The target was an ArnR1-like winged helix-turn-helix domain from Parvarchaeum. Its binding site ran from a lysine-rich helix onto the neighboring strands and the loop between them.

Target sequence: MGFADSKKSINKLFLRDKPFLLLRTINESTQPVYATLLSKKIDCSYAYIVKLIKIMNKMDLIDFEVRDRKKIINLTQKGKKIFKILYELEH

Starting antibody Fv: VH: EVQLVESGGGLVQPGGSLRLSCAASGFTLSDYIMHWVRQAPGKGLEWVASIDLHKGKTYYADSVKGRFTISADTSKNTAYLQMNSLRAEDTAVYYCARASPGWYLDLSEYRIYWGQGTLVTVSS VL: DIQMTQSPSSLSASVGDRVTITCRASQSIRNNLAWYQQKPGKAPKLLIYSASTLQSGVPSRFSGSRSGTDFTLTISSLQPEDFATYYCQQRGGSSGRWTFGQGTKVEIK

Folding the sequences together gives this model.
Amino acid sequence: MGFADSKKSINKLFLRDKPFLLLRTINESTQPVYATLLSKKIDCSYAYIVKLIKIMNKMDLIDFEVRDRKKIINLTQKGKKIFKILYELEH
Amino acid sequence: EVQLVESGGGLVQPGGSLRLSCAASGFTLSDYIMHWVRQAPGKGLEWVASIDLHKGKTYYADSVKGRFTISADTSKNTAYLQMNSLRAEDTAVYYCARASPGWYLDLSEYRIYWGQGTLVTVSS
Amino acid sequence: DIQMTQSPSSLSASVGDRVTITCRASQSIRNNLAWYQQKPGKAPKLLIYSASTLQSGVPSRFSGSRSGTDFTLTISSLQPEDFATYYCQQRGGSSGRWTFGQGTKVEIK
């Protein structure tokens, strides 16, 4: 994926509310974030959450940690920066 | 059954070139991260290079940057390590290994599969 | 780049001994650490991933733990088949880079 394609893909992704809500849920959570939590919190199918996770990992917005045989989802430094920018554009 | 078969090792002169292949079966290469790890005789394991086909990114150890190129041909389900400007210190058994991308939620995908290794000897 | 400092470089032990091997990461790697066993002429065998999770088929006498950037592999009661070289490995999280510790050779006393 070239630079121009990556930038264009990020812009298209965040025109929709659910991807922003995913980043917000991870950023604001005080407890470990699992894919099932995201599905419940942002009111979308598990299949859609898996799709977003794959896309956001490809864009280096999220990474993962295994703890107690469960996969925890975290924001990367880039993910935190993108979330901050998007949040400030709304406020 | 997941299998990785390395080939292309052999004897080569300093300054020479060699291409290693890692033929994969039992899985689709494009969903995974492929690594090359080497071990010089009597020495420890040294990571060499990786290709993350999901992210489209390659990574190299400092010791091989500019000399080695990792690539993959998904139509042949094979990863490659092109080694140029070879030095005596590149002499090692070279292993390919498969790691799952982090976005895989099924922890059974966290297994690392190793090939049998292929010996590269750089000697005049 | 992340460095993994593994100690000791070698140790001698008897069957039945408790063996402890340590690795320290130069910076936080969360739980992205694996332990491998390697015998001469063989590819490395994964024992533990994500710092403390035992790989399927690995005996329960093997365990891993983490305290900050310090990681420990413990063999609770050493068996004859456990004489081997052990490596820790950092797996990079979102990076595709790996880093191995220098290795610890466990020898018969």
């Amino acid at each position: 994926m070239g630079f121009a394609d990556s930038k264009k893909s990020i812009n298209k992704l965040f025109l929709r509310d659910k991807p922003f809500l995913l980043l917000r849920t991870i950023n604001e959570s005080t407890q470990p974030v699992y894919a099932t939590l995201l599905s419940k919190k942002i009111d979308c199918s598990y299949a859609y959450i898996v799709k977003l996770i794959k896309i956001m990992n490809k864009m280096d917005l999220i990474d993962f940690e295994v703890r107690d045989r469960k996969k925890i989802i975290n924001l990367t430094q880039k993910g935190k920066k993108i979330f901050k920018i998007l949040y400030e554009l709304e406020h | 059954e997941v299998q990785l078969v390395e080939s292309g090792g052999g004897l080569v002169q300093p300054g020479g070139s060699l291409r290693l292949s890692c033929a994969a079966s039992g899985f689709t290469l494009s969903d995974y991260i492929m690594h090359w790890v080497r071990q010089a005789p009597g020495k420890g394991l040294e990571w060499v290079a990786s290709i993350d086909l999901h992210k489209g990114k390659t990574y190299y150890a400092d010791s091989v940057k500019g000399r080695f190129t990792i690539s993959a041909d998904t139509s042949k389900n094979t990863a490659y390590l092109q080694m140029n400007s070879l030095r005596a210190e590149d002499t090692a058994v070279y292993y390919c290994a498969r790691a799952s991308p982090g976005w895989y939620l099924d922890l059974s995908e966290y297994r690392i599969y190793w090939g049998q290794g292929t010996l590269v000897t750089v000697s005049s | 780049d992340i460095q993994m400092t593994q100690s000791p470089s070698s140790l001698s032990a008897s069957v039945g001994d408790r063996v402890t091997i340590t690795c320290r990461a130069s910076q936080s790697i969360r739980n992205n650490l694996a332990w491998y066993q390697q015998k001469p002429g063989k590819a490395p065998k994964l024992l533990i991933y994500s710092a403390s999770t035992l790989q399927s088929g690995v005996p329960s006498r093997f365990s891993g733990s983490r305290s900050g950037t310090d990681f420990t592999l413990t063999i609770s009661s050493l068996q004859p088949e456990d004489f081997a070289t052990y490596y820790c490995q950092q797996r990079g999280g979102s990076s595709g880079r790996w880093t191995f510790g220098q290795g610890t050779k466990v020898e018969i006393k």

H: and L: mark the antibody's heavy and light chains, each numbered sequentially, and unprefixed residues belong to the target. All structures and changes in binding came from computation, not experiment.

At the start, CDR-H2 met the helix, CDR-H3 reached from K54 across F64 and V66 to K71, and the light chain lay along D63, E65, V66 and R69.

## Variant 1

H:G56D/H:G102S/L:L54D made the antibody more likely to bind, by the model, and became the running best. In CDR-H3, H:S102 kept glycine's backbone hydrogen bond to K71 while adding a hydrogen bond to N57 and packing against F64. H:D56 made no lasting contact, L:D54 only grazed R69, and H:K55 lost its salt bridge to D60. The small, polar serine was the likeliest contributor, although it was never tested alone.

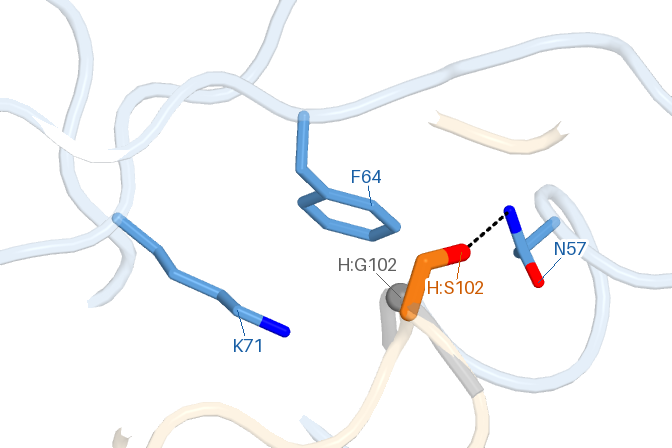
H:G102S beside N57, F64 and K71, with the old side chain in gray, the new one in orange and target residues in blue. Only one of the repeated predictions is pictured each time, with dashes for its possible hydrogen bonds; some don't hold up in repeat predictions, and the text doesn't count them.

## Variant 2

With H:Y104N, the predicted likelihood of binding was essentially unchanged, and the running best stayed. Tyrosine and asparagine both bonded to K71 through their backbone, which suggested that the ring was dispensable. Nearby, H:L107 picked up contact with K70.

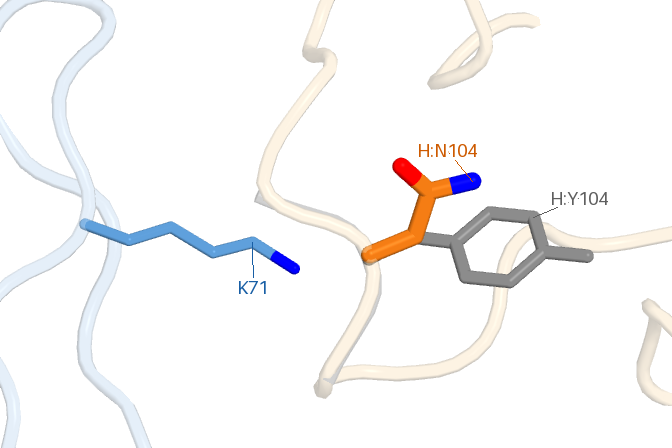
H:Y104N beside K71.

## Variant 3

The model rated L:N32R/L:S50G/L:S94R less likely to bind. It found no reliable binding arrangement, so new contacts could not be read. Previously, L:N32 had made no lasting contact, L:S50 had rested on V66, and L:S94 had skimmed N57, D60, I62 and D63. The long arginines may have crowded the interface edge, but no substitution could be singled out.

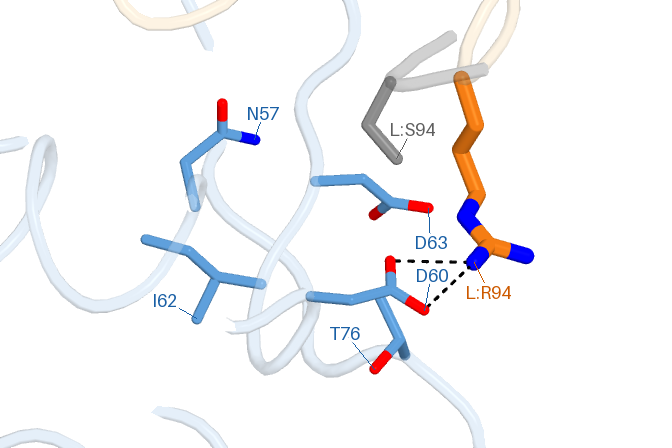
L:S94R with N57, D60, I62 and D63.

## Variant 4

L:S50D also lowered the modelled likelihood of binding. This CDR-L2 position still lay against V66, but H:Y110 lost its contact there. A carboxylate is costly to bury beside a valine, and it may also have disturbed the tyrosine's packing.

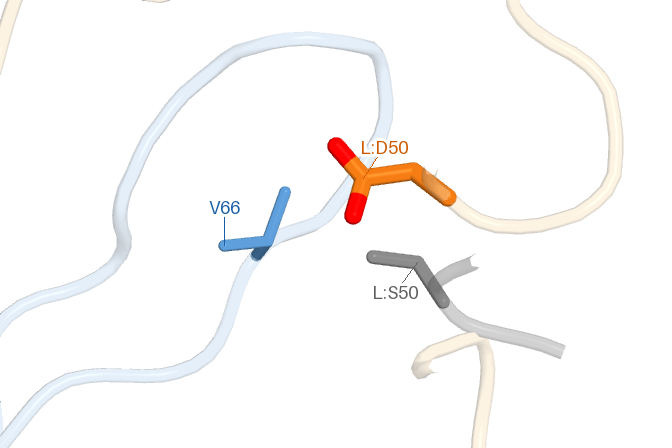
L:S50D against V66.

## Variant 5

H:H54F/H:Y104N/H:L107M was far more likely to bind, by the model, and took over as the running best. In CDR-H2, phenylalanine kept histidine's packing on K54 and K58, while a hydrogen bond to the K54 backbone gave way to one from its own backbone to K58. H:M107 retained V66 and R69 and also reached K71, to which H:N104 kept its backbone bond. Elsewhere, H:K55 gained a hydrogen bond to N57 and H:L105 settled against F64.

Lysine and arginine have long aliphatic stems, which plausibly suited a nonpolar ring and a flexible methionine. Since H:Y104N alone had been neutral, the gain probably came from one or both of the others.

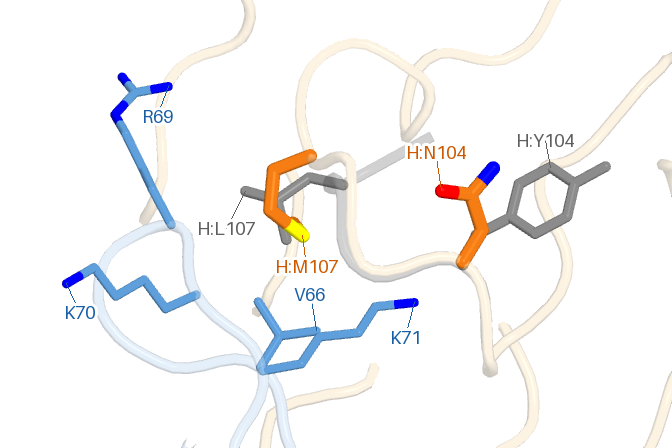
H:L107M and H:Y104N with V66, R69, K70 and K71.

## Variant 6

For H:K55D/H:W103F/L:N31L, predicted binding became much less likely. H:D55 traded lysine's contacts with N57 for a salt bridge to K58. H:F103 kept tryptophan's partners, K54, N57 and F64, and added K58, while L:L31 packed against E65, which asparagine had then only brushed. H:D52 also paired with K58, and L:S94 bonded to D60, but H:L105 left F64. The new polar contacts apparently could not offset a smaller central ring, the lost N57 bond or a leucine beside an acid.

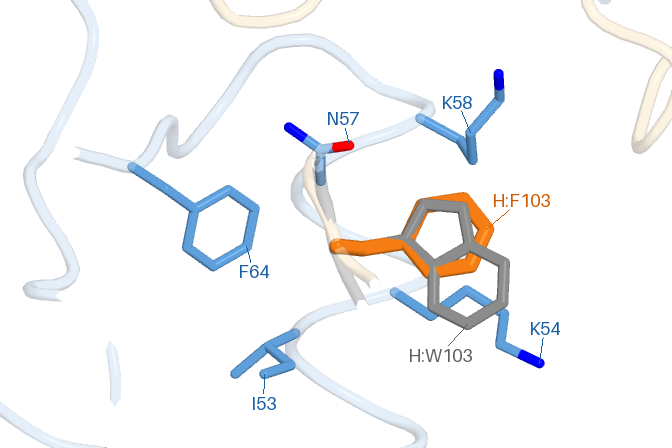
H:W103F among I53, K54, N57, K58 and F64.

## Variant 7

H:Y110L/L:Y49W/L:S50R was likewise judged far less likely to bind. Leucine lost H:Y110's contact with V66. Tryptophan at framework position L:49 reached V66 but gave up tyrosine's hydrogen bond to R69, and L:T53 lost R69 too. L:R50 stayed against V66, placing a bulky charge by a nonpolar residue. CDR-L1 gained contacts with E65 and N74, but the disruption around V66 and R69 seemed to outweigh them.

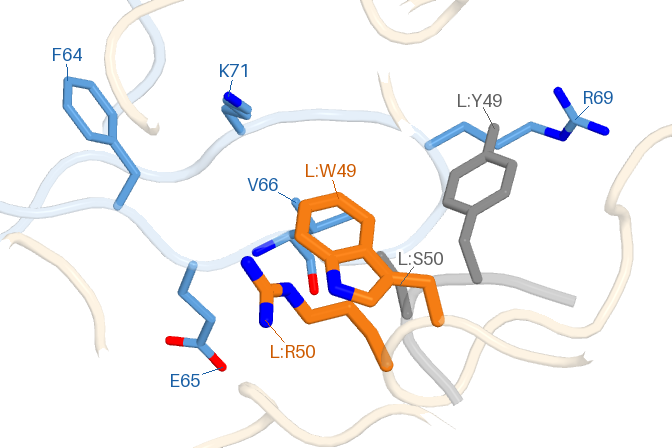
L:S50R and L:Y49W with F64, E65, V66, R69 and K71.

## Variant 8

L:T53I left the antibody less likely to bind in the model. Isoleucine packed against R69 as threonine had, and H:Y110 gained contact with K71, so the contacts did not explain the decline. Threonine's hydroxyl may simply have suited this charged loop better.

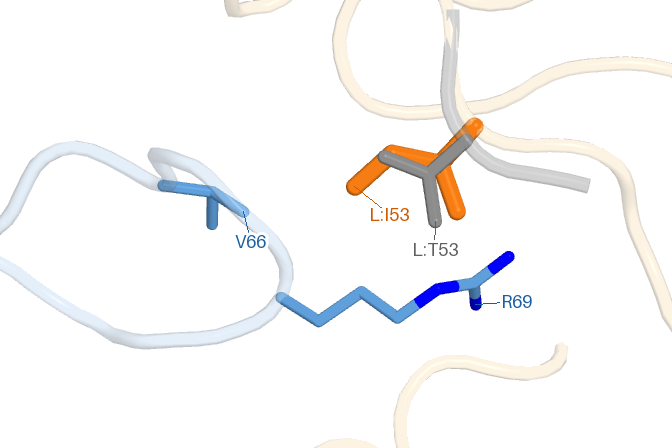
L:T53I near V66 and R69.

## Variant 9

On its own, L:S50G made binding more likely, by the model, and was carried forward in the running best. Glycine hardly reached V66, where serine had packed, but L:R30 gained packing against E65 and L:N31 a hydrogen bond to it. Removing the side chain may have let CDR-L1 seat better on the strand. In hindsight, this pointed to the arginines in variant 3, although the background differed.

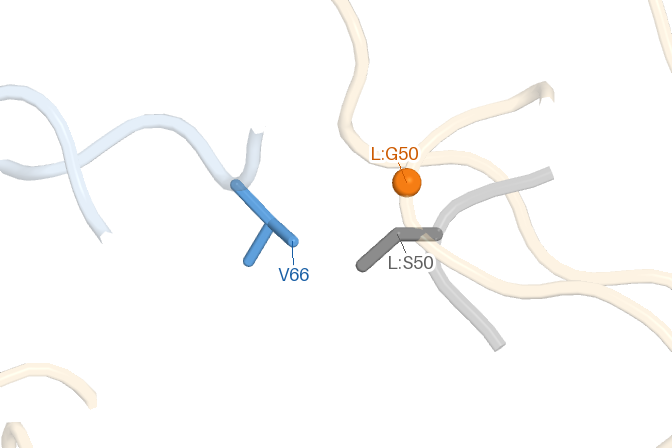
L:S50G beside V66.

## Variant 10

The modelled chance of binding fell sharply with H:K57R/L:G50S/L:R91Y. In CDR-H2, H:R57 formed a salt bridge with D60 where lysine had made no lasting contact. H:K55 also paired with D60 but lost its bond to N57. The restored serine met V66, while L:Y49 lost both V66 and R69. Neither residue at CDR-L3 position L:91 engaged the target, so any effect there was presumably indirect.

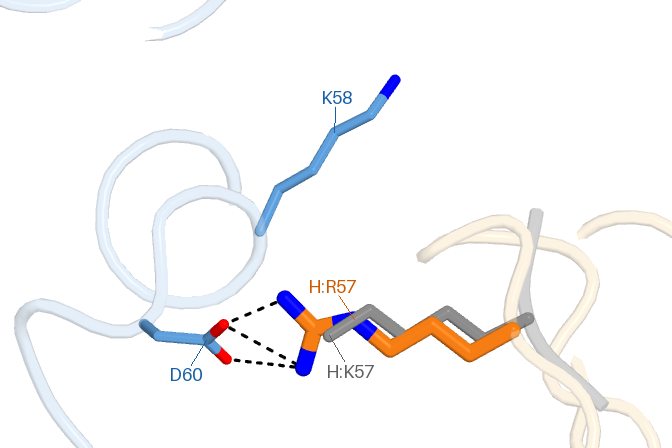
H:K57R with K58 and D60.

## Variant 11

H:K57R/L:G50S/L:T53I came out less likely to bind, by the model. H:R57 bridged to D60 and bonded to the K58 backbone, and L:I53 kept the R69 contact. With serine back against V66, L:Y49 again lost its packing there, hinting that they competed for space. Both light-chain residues had already fared worse in single comparisons, and the arginine did not make up for them.

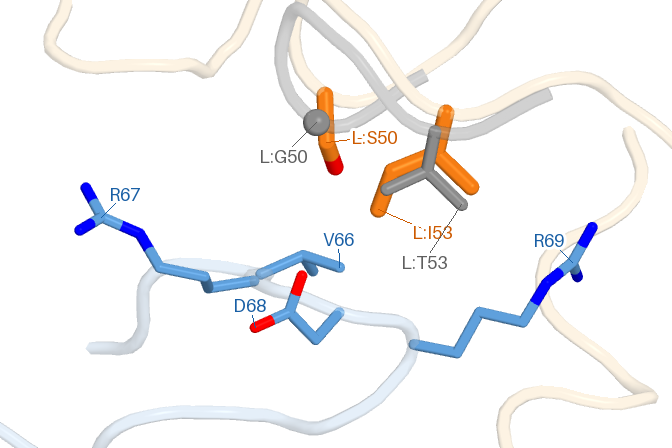
L:T53I and L:G50S along V66, R67, D68 and R69.

## Variant 12

Binding was also predicted to be less likely for H:L29F/H:K57R/L:T53I. CDR-H1 position H:29 made no lasting target contact with either side chain. H:R57 again engaged K58 and D60, and L:I53 still lay against R69. No contact loss explained the result, though it agreed with the earlier cost of L:T53I.

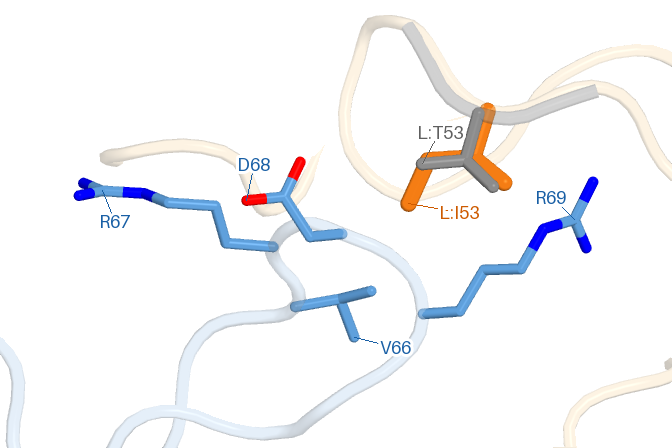
L:T53I with V66, R67, D68 and R69.

## Variant 13

H:L105G/L:N31R/L:G50S was much less likely to bind, by the model, and yielded no dependable complex. It removed the leucine that had packed against F64 and K71, replaced the asparagine bonded to E65, and restored serine beside V66. Glycine could have left a cavity and loosened CDR-H3, but its share of the loss was unknown.

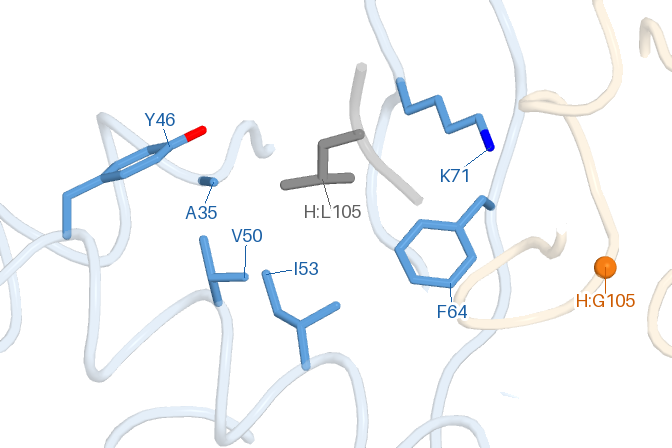
H:L105G, overlaid on the earlier design's pose, with Y46, V50, I53, F64 and K71.

## Variant 14

With H:Y110F/L:R30I/L:G50R, the computed likelihood of binding dropped steeply, and the antibody could not be placed with confidence. Isoleucine could not reproduce the salt bridge from L:R30 to D63, and arginine put bulk where glycine had been favored. H:Y110, which had rested on V66, lost only its hydroxyl, seemingly the mildest of these changes.

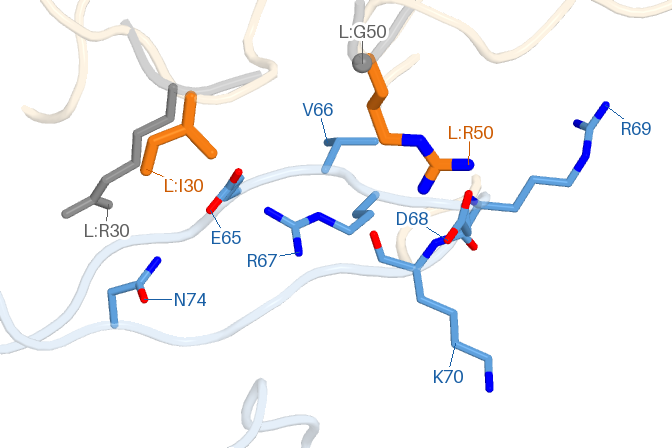
L:R30I and L:G50R, overlaid on the earlier design's pose, with E65, V66, R67, R69 and N74.

## Variant 15

The model found L:N31E/L:N32D/L:Y49H far less likely to bind. L:E31 lost asparagine's hold on E65 and only brushed V66 and R67, while L:D32 lost the light touch on F64, E65 and V66. L:H49 kept neither tyrosine's V66 packing nor its R69 bond. L:R30 gained a salt bridge to E65, but H:F54 lost its bond to K58. Repulsion between the new acids and E65, along with the shorter ring, was a plausible cause.

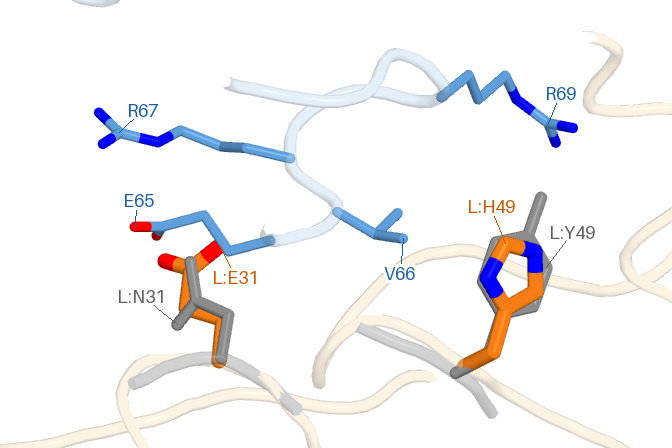
L:N31E and L:Y49H with E65, V66, R67 and R69.

## The final design and what the target favored

Variant 9 was the best overall, carrying H:H54F/H:G56D/H:G102S/H:Y104N/H:L107M/L:S50G/L:L54D. By the model, it was far more likely to bind than the start, although its interface was predicted with only moderate confidence.

Final antibody Fv: VH: EVQLVESGGGLVQPGGSLRLSCAASGFTLSDYIMHWVRQAPGKGLEWVASIDLFKDKTYYADSVKGRFTISADTSKNTAYLQMNSLRAEDTAVYYCARASPSWNLDMSEYRIYWGQGTLVTVSS VL: DIQMTQSPSSLSASVGDRVTITCRASQSIRNNLAWYQQKPGKAPKLLIYGASTDQSGVPSRFSGSRSGTDFTLTISSLQPEDFATYYCQQRGGSSGRWTFGQGTKVEIK

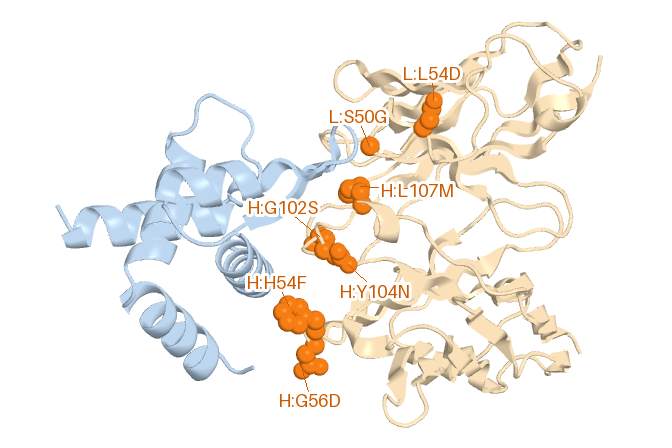
The whole final complex, with the target in pale blue, the antibody in pale orange and side chains that differ from the start as orange spheres.

The predictions favored nonpolar cover for F64, V66 and the stems of the basic residues: aromatic H:F54 and H:W103 on the helix, aliphatic H:L105 and H:M107 on the strands, and H:Y110 and L:Y49 on V66. Around these lay polar partners, with H:S102 and H:K55 bonded to N57, L:R30 to D63, L:N31 to E65, and L:Y49 and the L:D54 backbone to R69. K71 took backbone bonds from H:102 and H:104, the latter accepting tyrosine or asparagine.

The clearest preferences, from single substitutions, were glycine over serine over aspartate at L:50 and threonine over isoleucine at L:53. More tentatively, the predictions argued against shrinking H:W103 or H:L105, placing acids near E65, replacing L:R30 or L:Y49, and relying on extra salt bridges to K58 or D60 to offset losses elsewhere.